A helix ending in two arginines and an alanine, flanked by loops of glycine, proline and aliphatic residues, poses a mixed chemical problem: a binder has to accommodate positive charge, cover nonpolar surface and find partners for exposed backbone. Here that site belonged to a bacterial Uma2 family endonuclease, and the binder was a nanobody. Every structure was predicted and every binding outcome inferred from those predictions; nothing was measured.

Target sequence: MRLEARGGEATIEDLYREPGKAELVNGRIVRMPSASGLHGYAGLQIAASLTAYARRAGVGHALGDNVGFIVNLPHRKSFCPDAAYHLGPLTMEFAEGAPVFAVEVRSKSDYGPVAERRMAAKRADYFAAGTQVVWDVDLLGADVVRVHRASDPDRPRVDRRGERAEAEPALPGWSIPVDELFP

Starting nanobody: QVQLVESGGGLVQAGGSLRLSCAASGSDSSINGMGWYRQAPGKQRELVAAINYFDILDYADSVKGRFTISRGNAKNTVYLQMNSLSVEDTAVYYCAAFVLEYDYSLGIYVIKAYWGQGTQVTVSS

Co-folded model of the target and the binder:
Amino acid sequence: MRLEARGGEATIEDLYREPGKAELVNGRIVRMPSASGLHGYAGLQIAASLTAYARRAGVGHALGDNVGFIVNLPHRKSFCPDAAYHLGPLTMEFAEGAPVFAVEVRSKSDYGPVAERRMAAKRADYFAAGTQVVWDVDLLGADVVRVHRASDPDRPRVDRRGERAEAEPALPGWSIPVDELFP
Amino acid sequence: QVQLVESGGGLVQAGGSLRLSCAASGSDSSINGMGWYRQAPGKQRELVAAINYFDILDYADSVKGRFTISRGNAKNTVYLQMNSLSVEDTAVYYCAAFVLEYDYSLGIYVIKAYWGQGTQVTVSS
């Protein structure tokens, strides 16, 4: 965890000025480390599949890693997911509003009870901001994709190698083979 | 709301052809994309072919070169020409339409998919 040595709470203007990938959470800039190769590969494969979906659905946009999404929750002002699908307009500013679908790929530090609570809190933030589906992607375990839905956030569907994962109801008719997340 | 009417299914011998049609009707002309999906017994529903409002096409690998999606002269009508059919193409074929809608209960825009009732395609050997 990094702490910003600043007086008062950080603002969205401060977030725009950050030189690296970051989120604005609890009045602080939280910086994101560089992704590992496997993490980045999985994110790219998901974003590529979402791009194909955007073409056939004719609505919304797939977004890869490092895109900021500005939201207005009391304790969280932005997200920066590993992949996303967004229905709002795209400009040369951060995206406005939460994506309808967000993907979070675990890093090596995202295991254990503290990490599980942190990730669950972040999913609750996504849902409070209007995201319909969040994936928790675990590339090191057998339960590769946990599909969390706003309607039943604590009872994810689990999809494994040899199966297909989906993002209903956020992306009607979209799915990707779980095996595609791996080289 | 959008209503979809499919037609053109039926029984055909392997190597044969069928043409499916789908017409969308309803209160709004803002359909963003249309397509065909299929579901065989015991399998998940899968993409067959789709066309969006910019006439960008997408096909499942299993049907490329054999199936062609096209837009009809009538607005919001699509066709699926299915050639060189095999037993593996046996399924219920569903027309789908994708619309950006405001969901008043959630207070956000969502993608809404409208599905037809399905038309059976059966390929005999």
């Amino acid at each position: 965890m990094r702490l910003e040595a600043r007086g008062g709470e950080a603002t969205i203007e401060d977030l725009y000025r950050e030189p690296g990938k970051a989120e604005l959470v609890n009045g602080r800039i939280v910086r994101m480390p560089s992704a590992s190769g496997l993490h980045g590969y999985a994110g790219l494969q998901i974003a590529a599949s979402l791009t194909a979906y955007a073409r056939r659905a004719g609505v919304g946009h797939a977004l890869g890693d490092n895109v900021g999404f500005i939201v207005n929750l009391p304790h969280r002002k932005s997200f920066c997911p590993d992949a996303a699908y967004h229905l709002g307009p795209l400009t040369m500013e951060f995206a406005e509003g939460a994506p309808v679908f967000a993907v979070e790929v675990r890093s090596k530090s995202d295991y254990g009870p503290v990490a599980e609570r942190r990730m669950a809190a972040k999913r609750a933030d996504y849902f409070a901001a209007g995201t319909q589906v969040v994936w928790d992607v675990d590339l090191l375990g057998a339960d590769v994709v946990r599909v969390h839905r706003a309607s039943d956030p604590d009872r994810p569907r689990v999809d494994r190698r040899g199966e297909r994962a989906e993002a209903e109801p956020a992306l009607p008719g979209w799915s990707i083979p779980v095996d595609e997340l791996f080289p | 709301q959008v209503q979809l009417v499919e037609s053109g299914g039926g029984l055909v011998q392997a190597g044969g052809s069928l043409r499916l049609s789908c017409a969308a009707s309803g209160s709004d002309s803002s359909i963003n994309g249309m397509g065909w999906y299929r579901q065989a017994p015991g399998k998940q529903r899968e993409l067959v072919a789709a066309i969006n409002y910019f006439d960008i096409l997408d096909y499942a690998d299993s049907v490329k070169g054999r199936f062609t999606i096209s837009r009809g002269n009538a607005k919001n009508t699509v066709y699926l020409q299915m050639n060189s059919l095999s037993v593996e193409d046996t399924a219920v074929y569903y027309c789908a339409a994708f619309v950006l809608e405001y969901d008043y209960s959630l207070g956000i825009y969502v993608i809404k998919a409208y599905w037809g009732q399905g038309t059976q395609v059966t390929v005999s050997s």

In the starting model, the nanobody's L47, A50 and D58 surrounded target R56, with D58 forming a salt bridge, while its N52 and I56 met target R55. CDR1 lay along target A57 to V59, and CDR3 covered target A57, V59, L87 and P172. Each variant was built from and compared with the incumbent, the best design so far. All substitutions were in the nanobody, and numbering runs sequentially along each chain.

## V110T

For the V110T variant, predicted binding persisted essentially unchanged. In CDR3, V110 had only grazed target L87 and Q132, and the similarly sized threonine still brushed L87. So peripheral a position probably had little to gain or lose from a hydroxyl. Valine stayed.

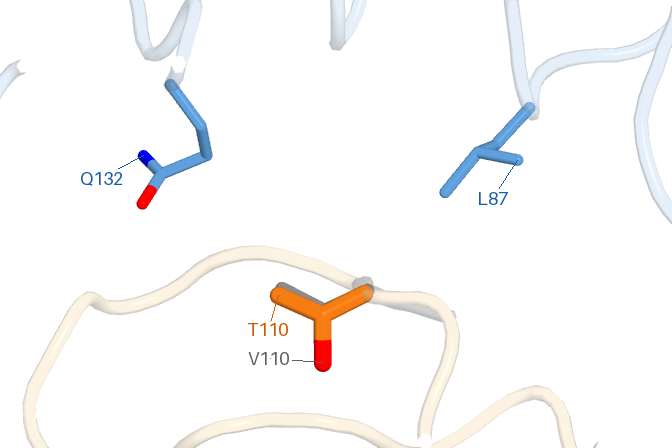
V110T beside target L87 and Q132, with the old side chain in gray, the new one in orange and target residues in blue. Dashes in these pictures mark polar contacts in a single prediction; some don't hold up in repeat predictions, and the text doesn't count them.

## A50D

A50D likely made the nanobody a far looser binder than the incumbent. The CDR2 alanine had rested against target R56, and with aspartate no reliable complex emerged. Although an acid near arginine looks attractive, binder D58 already paired with R56, and a second carboxylate may have been crowded or costly to bury. Alanine was kept.

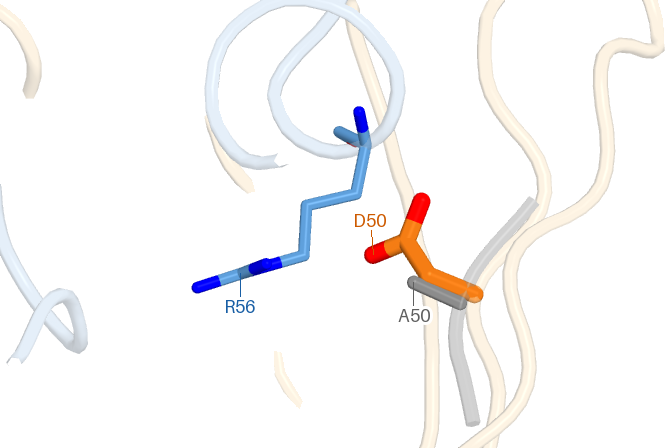
A50D beside target R56.

## N52Y and I111L

With N52Y and I111L together, predicted binding was greatly diminished. N52 in CDR2 had hydrogen-bonded to the backbone of target R55, and I111 in CDR3 had covered target V59, L87 and P172. The variant could not be placed with confidence and was dropped. Either the bulky tyrosine or the different branching of leucine could have been responsible.

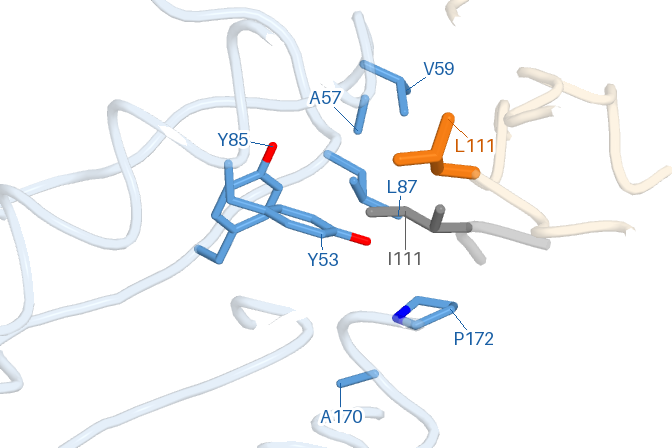
I111L laid onto the earlier design's pose, near target V59, L87 and P172.

## A113G

For the A113G variant, binding was predicted to improve. A113 in CDR3 had pressed against target P172, which glycine only skimmed, but contacts appeared elsewhere: framework Y37 met target G173, framework Q44 hydrogen-bonded to the backbone of target R164, and binder V110 settled against target Q132. Removing the methyl may have let the nanobody seat more fully. This variant became the incumbent.

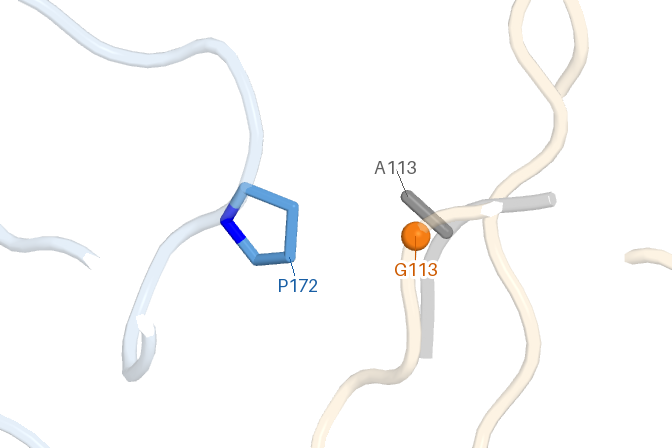
A113G beside target P172.

## N52T and F98L

N52T with F98L was predicted to give a much looser binder. T52 leaned on target R56, without the asparagine's hydrogen bond to target R55 or its contact with target G58, which binder N32 also lost. In CDR3, L98 kept the phenylalanine's contacts with target A57 and P172 and added Y53. The missing hydrogen bond was a plausible cost, but the two effects could not be separated. Neither substitution was adopted.

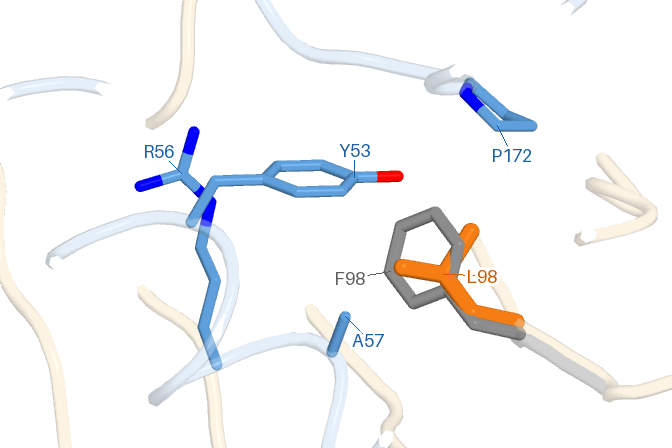
F98L among target Y53, R56, A57 and P172.

## I108R

In the I108R variant, predicted binding was enhanced. I108 in CDR3 had simply rested on target G130. Arginine retained that contact, reached target V100 and hydrogen-bonded to the backbone of target A98 and G130, while binder L106 gained contact with target Q132. A long side chain tipped with donors probably suited the carbonyls of these loops. R108 was carried forward with G113.

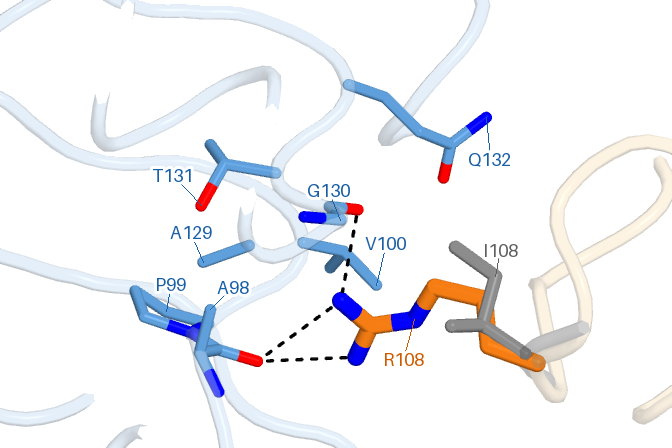
I108R near target A98, V100, G130 and Q132.

## N52V and G113A

For the variant combining N52V and G113A, modelled binding deteriorated sharply, and no dependable pose was found. Valine could not supply the side-chain hydrogen bond to target R55, and alanine restored the methyl beside target P172 whose removal had helped. Both may have contributed, and the incumbent stood.

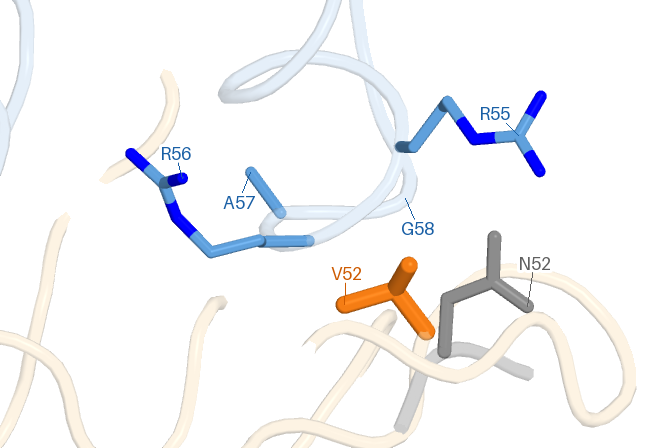
N52V laid onto the earlier design's pose, beside target R55 to G58.

## F98L

F98L alone likely made the nanobody a far looser binder. The phenylalanine had lain against target A57 and P172, whereas the leucine variant had no convincing placement. In this incumbent, the smaller side chain may have left the space between helix and loop underfilled. The variant was set aside.

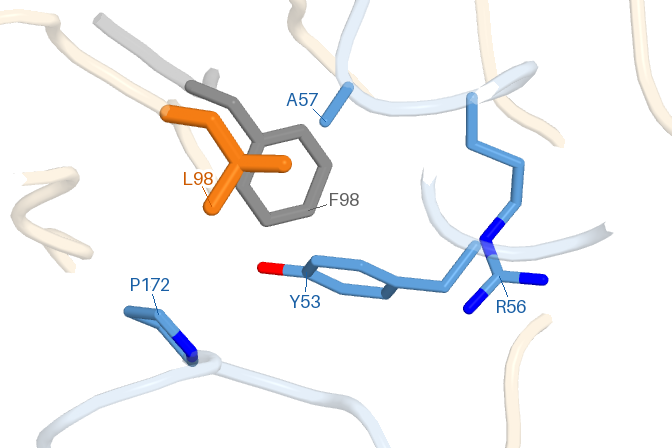
F98L near target Y53, R56, A57 and P172.

## G33K

With G33K, predicted binding was severely diminished. G33 in CDR1 had sat just within reach of target R56 and A57, and the lysine variant yielded no trustworthy complex. A long, positive side chain was probably ill suited to close quarters beside an arginine-bearing helix. The incumbent was unchanged.

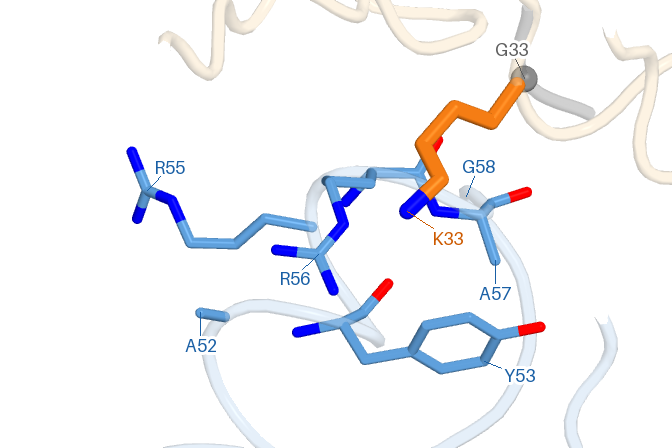
G33K laid onto the earlier design's pose, near target R55, R56 and A57.

## G33S and F98L

For the variant pairing G33S with F98L, computed binding improved. S33 rested against target A57, which glycine had hardly reached, and L98 added target Y53 to the contacts with A57 and P172. Binder N32 lost target G58, and binder I111 lost target Y85.

F98L alone had fared badly in the same incumbent, so serine made the difference in the presence of leucine, perhaps by filling room vacated by the ring near target A57. Whether serine would have helped alone was not tested. Both substitutions entered the incumbent.

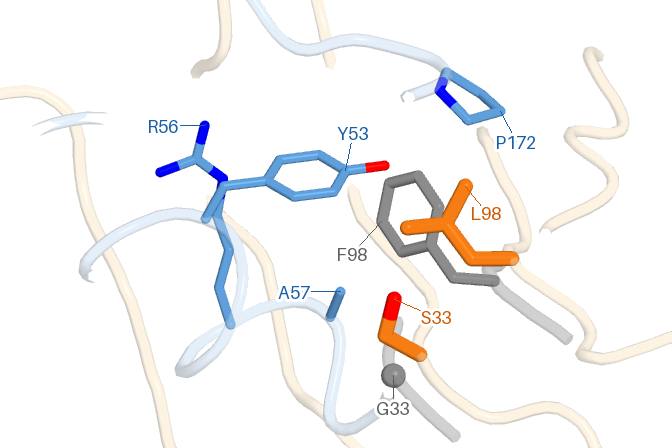
G33S and F98L with target Y53, R56, A57 and P172.

## I111W

I111W was expected to make the binder far looser. Isoleucine had fitted among target V59, L87 and P172, and with tryptophan the nanobody could not be reliably positioned. The indole was probably too large for this nonpolar patch, despite its matching chemistry. Isoleucine was retained.

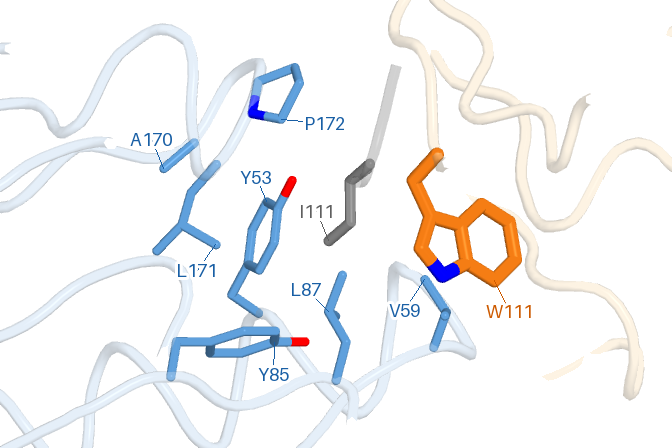
I111W laid onto the earlier design's pose, among target V59, Y85, L87 and P172.

## R108T

In the R108T variant, predicted binding was diminished. Threonine made no consistent contact with the target, giving up the hydrogen bonds to the backbone of target A98 and G130. It was presumably too short, which suggested that reach mattered as well as polarity. Arginine stayed.

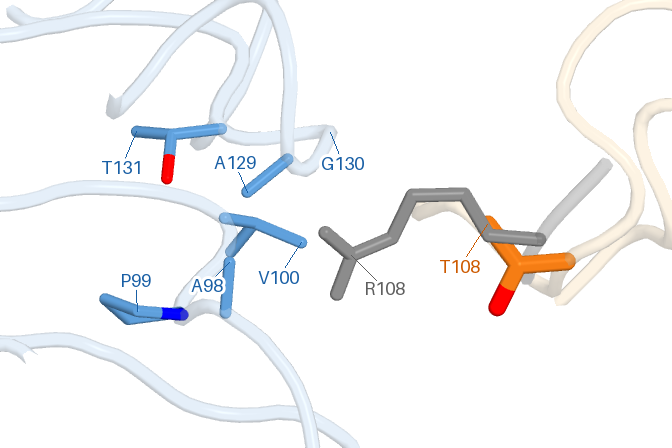
R108T near target A98, V100 and G130.

## N32Y

For the N32Y variant, modelled binding deteriorated greatly. N32 in CDR1 had lain against target V59, and the tyrosine variant gave no credible pose. The ring may have crowded the turn after the target helix, though there were no new contacts to confirm this. The substitution was discarded.

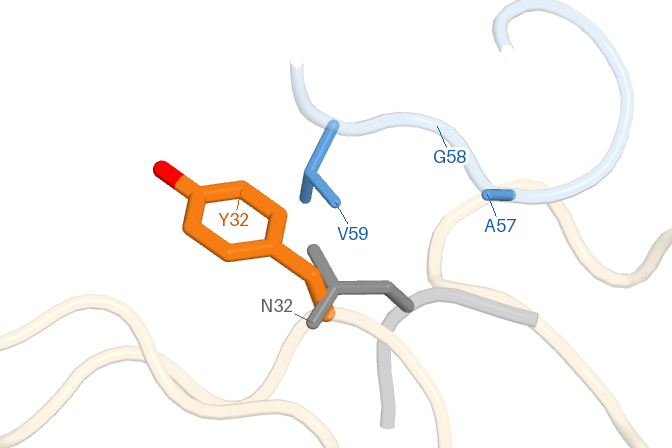
N32Y beside target A57, G58 and V59.

## N52W and G113Y

N52W with G113Y likely produced a much looser binder, whose placement remained uncertain. Tryptophan replaced the asparagine that bonded to target R55 and touched G58, while tyrosine put a ring near target P172, where even alanine had been less favorable than glycine. Either could have obstructed the interface, and neither was kept.

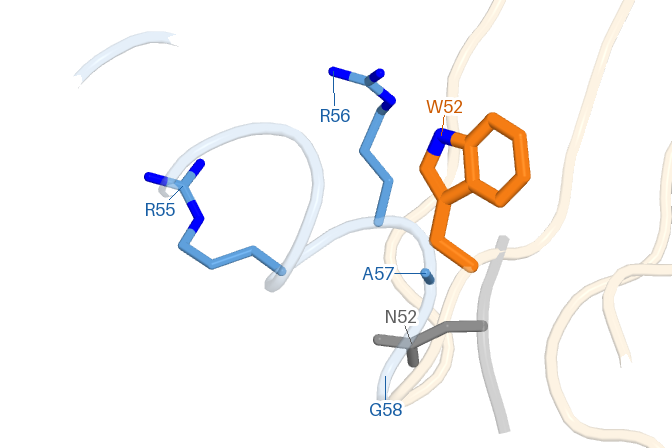
N52W beside target R55, R56, A57 and G58.

## N32S

With N32S, predicted binding was preserved at about the same level. Serine held the contact with target V59 and added a hydrogen bond to the backbone of target A57, but binder L98 lost target Y53 and binder L100 lost target V59. The gain and losses may have cancelled, and the incumbent remained.

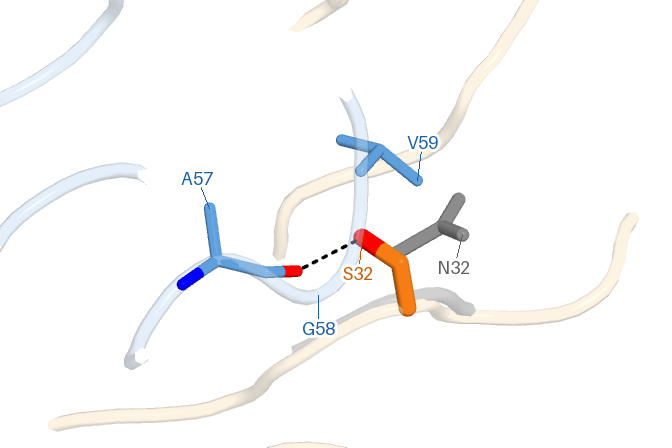
N32S beside target A57, G58 and V59.

## The resulting design

The best design overall carried G33S, F98L, I108R and A113G. It had a confidently modelled interface and was predicted to bind far better than the starting nanobody.

Final sequence: QVQLVESGGGLVQAGGSLRLSCAASGSDSSINSMGWYRQAPGKQRELVAAINYFDILDYADSVKGRFTISRGNAKNTVYLQMNSLSVEDTAVYYCAALVLEYDYSLGRYVIKGYWGQGTQVTVSS

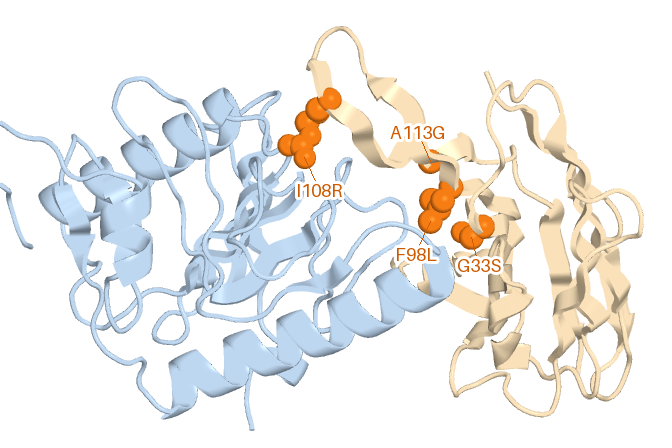
The whole final complex, with the target in pale blue, the binder in pale orange and side chains that differ from the start as orange spheres.

Along the target helix, the predictions favored compact binder residues: alanine at 50 and the D58 salt bridge against target R56, and asparagine or serine at 32 beside target V59. They also pointed to keeping N52 for its bond to the backbone of target R55, although it was only ever replaced alongside another substitution. Binder positions 33 and 98 were best chosen together, with leucine at 98 favored only when serine occupied 33.

Across the target loops, the predictions favored isoleucine at binder position 111 on the nonpolar patch, glycine at 113 with the framework reaching target R164 and G173, and a long hydrogen-bond donor, arginine, at 108. Position 110 accepted valine or threonine. The models argued against aspartate at 50, lysine at 33, a short side chain at 108 and large aromatic rings at 32 and 111, and probably against such rings at 52 and 113 too.